Substitutions in a minibinder against bacterial cytidine deaminase

The starting design is an 82-residue helical minibinder that sits against the N-terminal helix and a neighbouring strand of its target, a bacterial cytidine deaminase. All structures and binding outcomes here are computed predictions, not measurements.

Target sequence: MKFKIETLTTLAIGAREKAYAPYSHHPVGAAIVSDSGNVYTGCNVENAAYPLGTCAERNAVAGMIGSDGLQRITTVIIAGPGKHACPPCGGCRQVLREFATDDTQIICCDMNGDITLKTTLGELLPHSFGPDNLEKEIIGTTDGA

Starting design: GREEEMRRAFERIRRAAEELGMSENDALVLAEARGARYYREFAAFLRREYPNASGTVNLAKYSDEQLARFRERAREELDRLR

The predicted pose of the binder on its target:
């Protein structure tokens, strides 16, 4: 367990080093762990048209789906550039929610990899709207996830 | 020079990963990430030498012992370089 957390923060920091953040100067890296144990990384990619920028978490999710299809996220590691926590923005919380549960671990680390925040997606996004809200109206079943 | 030292350090990391049953690509991804965290010049060197490596790693296929031993060897090599 402790071996994987240091590895995961290291992977998130590695992703941060590849970020394209020339406008904010705020590079962020993310490592997401699926329920199969695969780890996917992403970094933020800004755009001169600011609303078109994409966050590290979203890009990691896109990589997960693009590589291996639908999976559930169990842990998210976010590495920011400074000494204080860089939690996911509200939009990224909703992106993660699509593939995660209230119990999904959210871990932020600082520029050196020291843990600055450890919480759950449910605490960051309480009473969230997700696929299960549509399942009751559309398919009427739960698969037991 | 310095690049030759870094090349030899990665060669030793790669050999250790092979002995542990870890894939060469996974060893490279993990070594580069450790470089980014602990010795950025080494990470930059690896990116130049191996530009097409996949960034995806499946940690579930490795035991905690395999990962801990790889981490220890990689740390030792980076400490020698620094």
């Amino acid at each position: 367990m402790k071996f994987k957390i240091e590895t995961l923060t290291t992977l998130a920091i590695g992703a941060r080093e590849k970020a394209y953040a020339p406008y904010s100067h705020h590079p962020v890296g993310a490592a997401i762990v699926s329920d199969s144990g695969n780890v996917y990384t992403g970094c933020n990619v800004e755009n001169a048209a600011y609303p078109l920028g994409t966050c590290a978490e979203r890009n990691a999710v896109a990589g997960m789906i693009g590589s291996d299809g639908l999976q559930r996220i169990t842990t998210v590691i976010i590495a920011g550039p400074g000494k204080h926590a860089c939690p996911p923005c509200g939009g990224c919380r909703q992106v993660l929610r699509e593939f995660a549960t209230d119990d999904t671990q959210i871990i932020c680390c600082d520029m050196n990899g020291d843990i600055t925040l450890k919480t759950t997606l449910g605490e960051l996004l309480p009473h969230s709207f997700g696929p299960d809200n549509l399942e009751k109206e559309i398919i009427g079943t739960t698969d037991g996830a | 020079g310095r690049e030759e030292e870094m090349r030899r350090a990665f060669e030793r990391i790669r050999r250790a990963a092979e002995e542990l049953g870890m894939s060469e690509n996974d060893a490279l991804v993990l070594a580069e990430a450790r470089g980014a965290r602990y010795y950025r010049e080494f990470a930059a060197f690896l990116r130049r030498e191996y530009p097409n490596a996949s960034g995806t790693v499946n940690l579930a296929k490795y035991s905690d012992e395999q990962l801990a031993r790889f981490r220890e060897r990689a740390r030792e090599e980076l400490d020698r370089l620094r």

Target residues are always marked as such, and the rest are the binder's. Along helix 2, L30 and A33 meet target L11, A36 lies against target E17, and R34, R37 and Y38 converge on target E6. E32 forms a salt bridge with target K18, as R40 does with target E17. The loop from T56 to A60 runs beside the target strand, pairing backbone to backbone. Helix 4 brings L67, A68 and R71 to the start of the target helix.

Round 1. The predicted outcome for A36->D with A68->P, compared with the starting design, is a large loss. No reliable pose emerges. Aspartate would put a negative charge beside target E17, and proline could distort helix 4 where alanine rests on target F3. Either might be responsible.

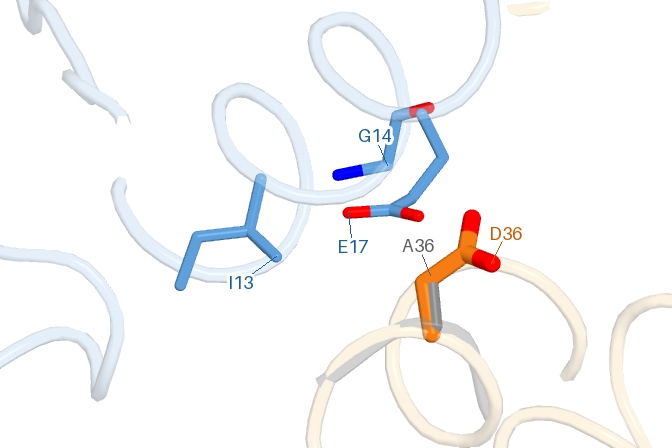
A36->D overlaid on the earlier pose near target I13, G14 and E17, with the old side chain gray, the new one orange and target residues blue. In every panel, a dashed line is a polar contact in that particular model; a bond that most other predictions lack is treated as absent in the text.

Round 2. Applied to the incumbent, the best design so far, L30->F with V57->F is predicted to be highly detrimental to binding. Both original residues touch target L11, and V57 also pairs its backbone with target V39. The variant cannot be placed confidently, perhaps because two rings crowd a space that fits smaller aliphatic groups.

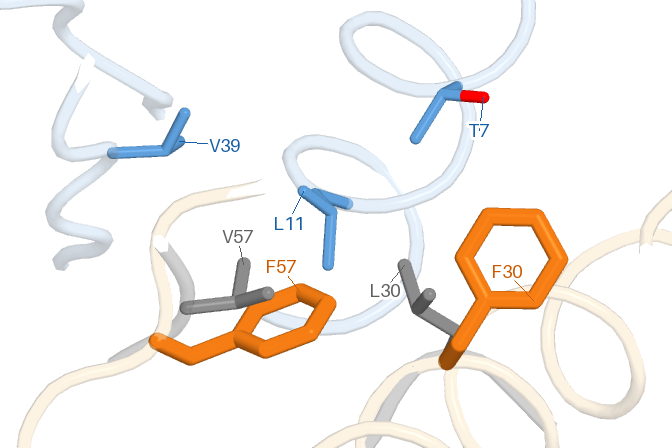
L30->F and V57->F overlaid on the earlier pose, with target T7, L11 and V39.

Round 3. With A33->Y and R71->L, modelled binding appears greatly diminished. A33 fits against target T10 and L11, where tyrosine probably lacks room. Leucine cannot reproduce the salt bridge from R71 to target E6 or its hydrogen bond to target T7. The pose is uncertain, and the two effects cannot be separated.

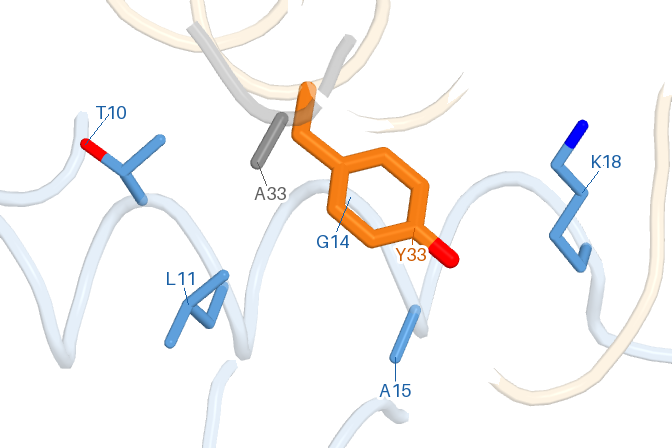
A33->Y among target T10, L11, G14, A15 and K18.

Round 4. In the variant carrying R34->I and L59->P, predicted binding is weaker than in the incumbent. Isoleucine cannot keep the salt bridge to target E6. L59 lies on target T7 and V39 and makes a backbone hydrogen bond with target G37, which proline, lacking an amide hydrogen, could disrupt. There is no dependable pose to check this against.

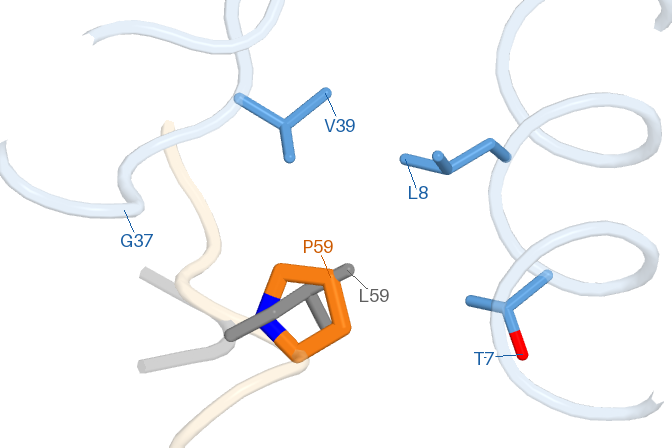
L59->P beside target T7, L8, G37 and V39.

Round 5. The computed result for E32->M with A68->L is a large loss against the incumbent. Methionine removes the charge that pairs with target K18, while leucine adds bulk where alanine already reaches target F3. Both are plausible costs, though the new contacts are unresolved.

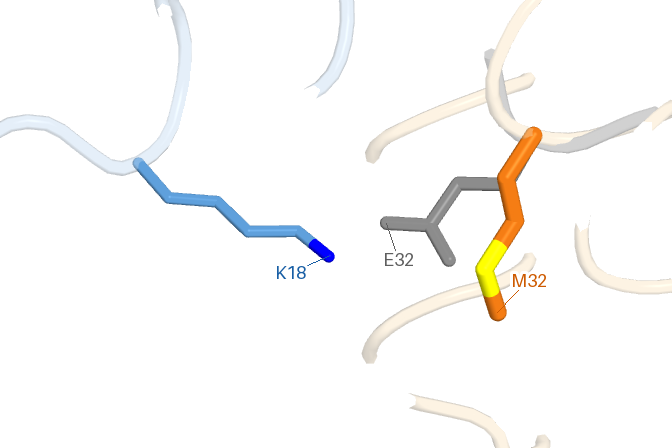
E32->M overlaid on the earlier pose, with target K18.

Round 6. L30->Y with A68->Y is predicted to harm binding severely. The original side chains meet hydrophobic partners, target L11 and F3 respectively. Tyrosines would need more space and somewhere to satisfy their hydroxyls, which may be why no convincing pose is found.

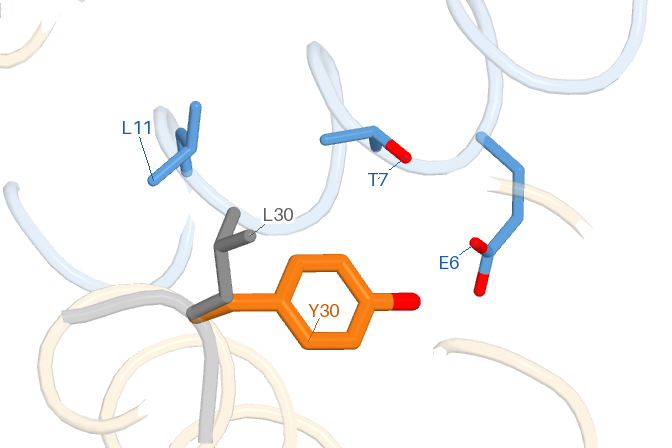
L30->Y overlaid on the earlier pose, with target E6, T7 and L11.

Round 7. In the presence of R34->F, modelled binding appears essentially unaffected. The ring keeps the contact with target T10 but gives up the salt bridge to target E6. R37 loses its own bridge to that glutamate, while R71 gains packing against it. The charge at position 34 therefore seems dispensable, but without a gain the starting design stays.

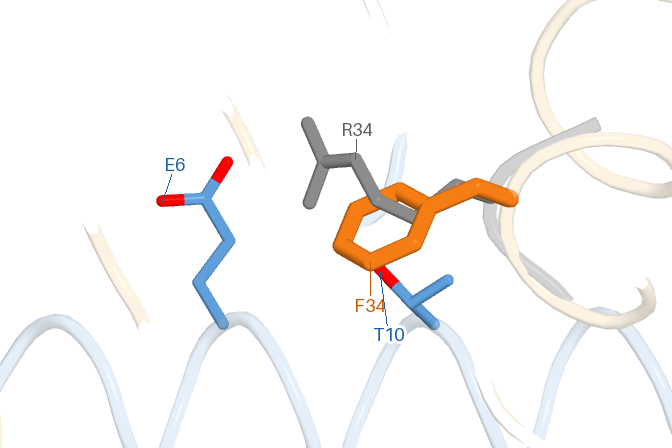
R34->F beside target E6 and T10.

Round 8. The variant with A33->S and L67->K is expected to bind far more weakly than the incumbent. Serine would bring a hydroxyl into the close fit with target T10 and L11. Lysine would set a positive charge where leucine leans on target K4. With no trustworthy pose, both explanations remain inferences.

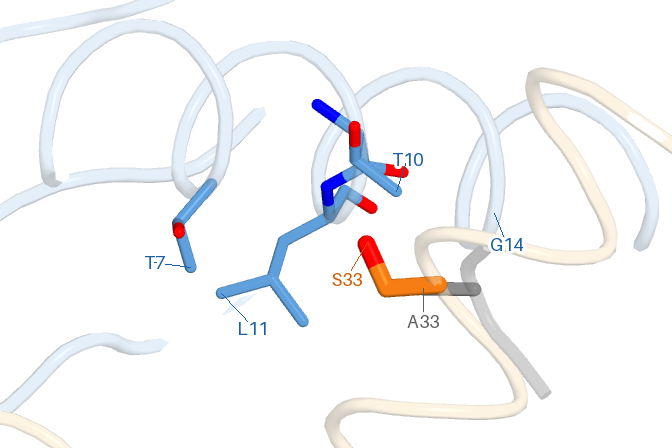
A33->S overlaid on the earlier pose, with target T7, T10, L11 and G14.

Round 9. For A33->Q alone, the predicted outcome is a large loss. The binder no longer has a well-defined placement, and here a single position is responsible. The alanine methyl probably lets the two helices approach closely at target T10 and L11, leaving little room for a long polar side chain.

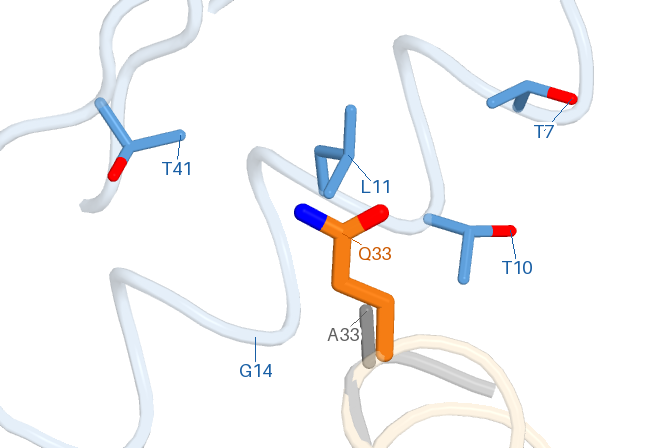
A33->Q overlaid on the earlier pose, with target T7, T10, L11 and G14.

Round 10. L59->W is predicted to be strongly detrimental to binding. Leucine tucks between target T7 on the helix and target V39 on the strand. An indole may be too large for that groove and lift the loop off its backbone partners, although the model is too uncertain to show it.

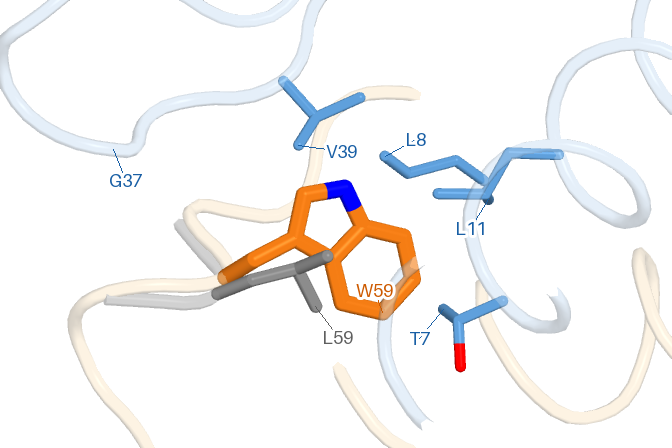
L59->W overlaid on the earlier pose, with target T7, L8, L11, G37 and V39.

Round 11. With L30->Q and R47->Q, computed binding appears sharply reduced. L30 covers target L11, whereas R47 only grazes target E17 and K18. A polar amide at the hydrophobic contact is the likelier cause, but neither substitution is tested alone and the pose is unresolved.

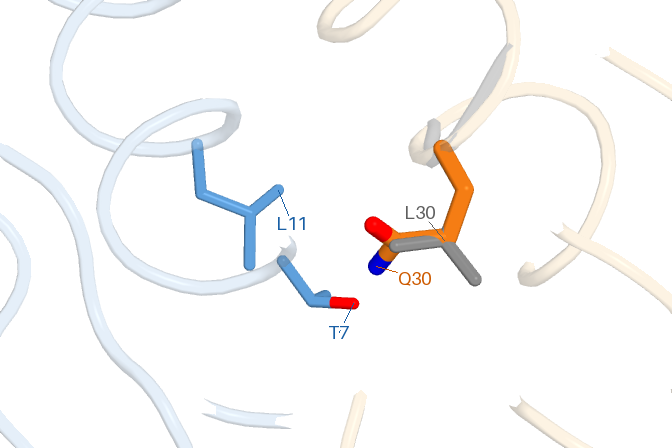
L30->Q overlaid on the earlier pose, with target T7 and L11.

Round 12. In the E32->N variant, predicted binding is much weaker than in the incumbent. Asparagine is shorter than glutamate and neutral, so it cannot form the salt bridge with target K18, and no reliable pose remains. This suggests that the charge pair matters, in keeping with round 5.

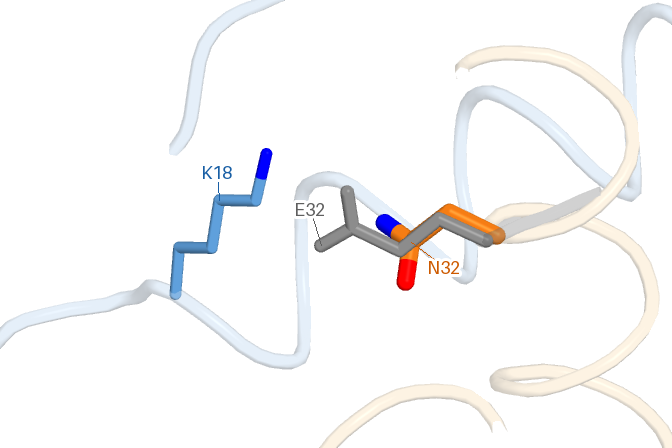
E32->N overlaid on the earlier pose, with target K18.

Round 13. The modelled outcome for A36->V with A68->T is a loss. The alanines touch target E17 and F3 respectively. Their beta-branched replacements are bulkier and less suited to helices, which could account for the result, though their contacts cannot be assigned.

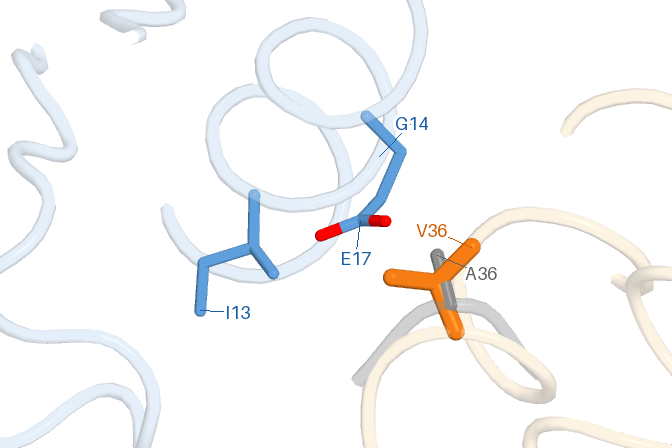
A36->V beside target I13, G14 and E17.

Round 14. Applied to the starting design, still the incumbent, R71->H is predicted to be highly beneficial, and it is carried forward. Histidine gives up arginine's packing on target F3 and salt bridge to target E6, keeps a hydrogen bond to target T7, and lies against target E6 and T7. Elsewhere, L30 reaches target T7 and A36 reaches target G14. R37 loses its bridge to target E6 and its hydrogen bonds to target T9 and T10, and comes near the like-charged target R16. The compact ring may allow a closer fit that outweighs these polar losses.

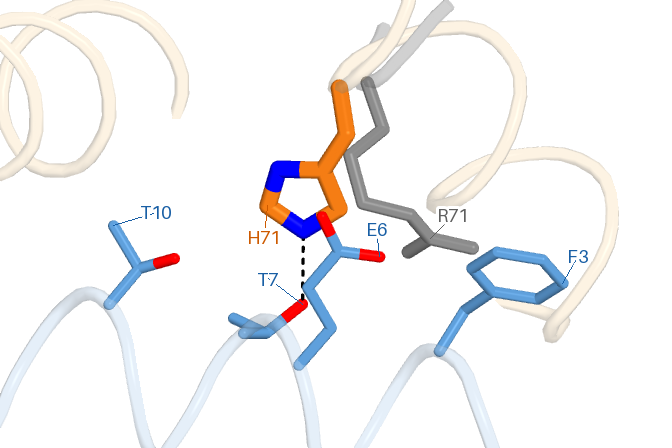
R71->H among target F3, E6, T7 and T10.

Round 15. With T56->I and H71->W, predicted binding appears enhanced, and both join the incumbent. T56 touches target N38 in the preceding model, while isoleucine spans target N38 and Y40. Tryptophan retains histidine's contacts, including the hydrogen bond to target T7, and extends to target T10. D64 also gains hydrogen bonds to the backbone of target F3 and K4, while R37 loses contact with target E17. Broader packing probably helps, but neither substitution can take the credit alone.

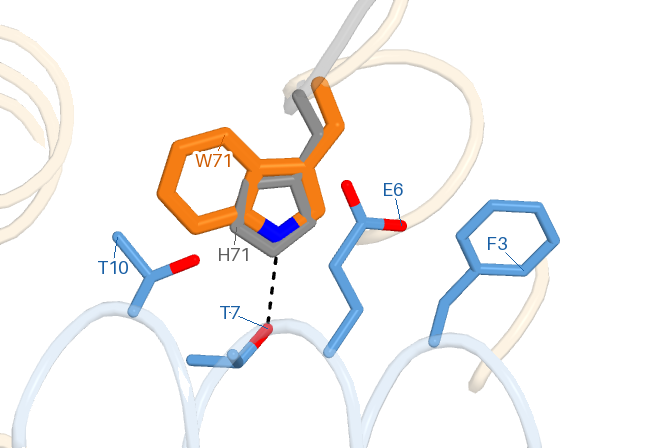
H71->W among target F3, E6, T7 and T10.

Round 16. In the variant with A36->S and L59->I, computed binding is stronger, making it the new incumbent. Serine stays small and rests on target E17 as alanine does. Isoleucine keeps the packing on target T7 and V39 and the backbone bond to target G37, but trades target L8 for target K4. These modest shifts do not clearly explain the gain or show which substitution supplies it.

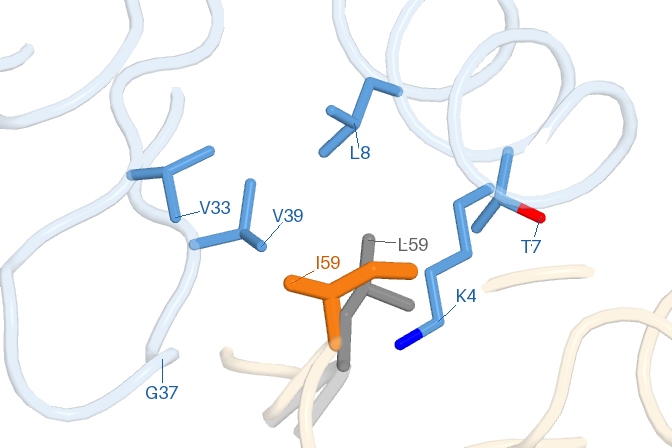
L59->I among target K4, T7, L8, V33, G37 and V39.

Round 17. The predicted outcome for W71->F is a large loss, so tryptophan stays. Phenylalanine still covers target T7 and T10, but loses the packing on target E6 and has no ring NH to bond with target T7. The salt bridge to target E6 also passes from R75 to R34. An aromatic ring alone seems insufficient here.

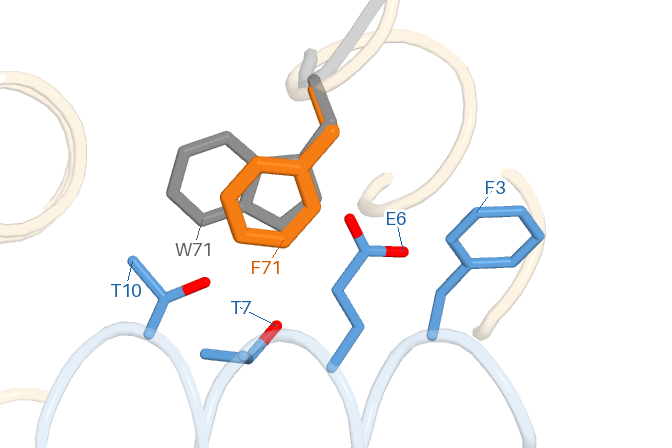
W71->F among target F3, E6, T7 and T10.

The best design is that of round 16, carrying A36->S, T56->I, L59->I and R71->W. Its interface is modelled with confidence, and it is predicted to bind far better than the start.

Final design: GREEEMRRAFERIRRAAEELGMSENDALVLAEARGSRYYREFAAFLRREYPNASGIVNIAKYSDEQLARFWERAREELDRLR

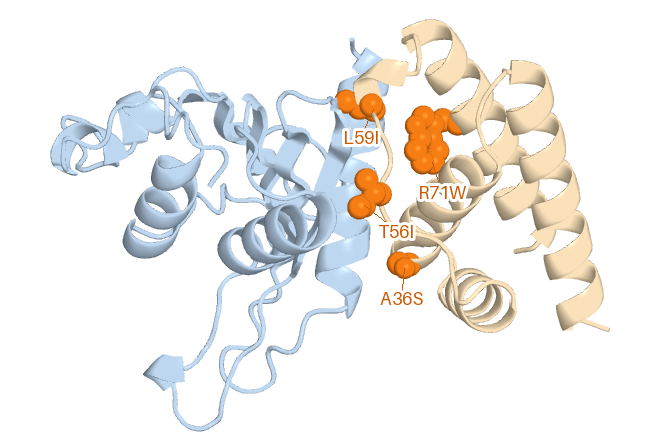
The final complex, with the target pale blue, the binder pale orange and the side chains that differ from the start as orange spheres.

For this target, the predictions favor a ring at binder position 71 that both packs against the target helix and hydrogen-bonds to target T7, as histidine and tryptophan do. They favor alanine at 33 against target T10 and L11, and glutamate at 32 opposite target K18. The loop does best with its backbone paired to target G37 and V39 and a medium aliphatic side chain at 59. Paired substitutions suggest, less firmly, leucine at 30, isoleucine at 56, and small residues at 36 and 68, while position 34 tolerates phenylalanine as a single change. The changes to avoid are added bulk at 33 or 59, loss of the charge at 32, a ring that cannot hydrogen-bond at 71, and probably proline in the contacting loop or helix 4.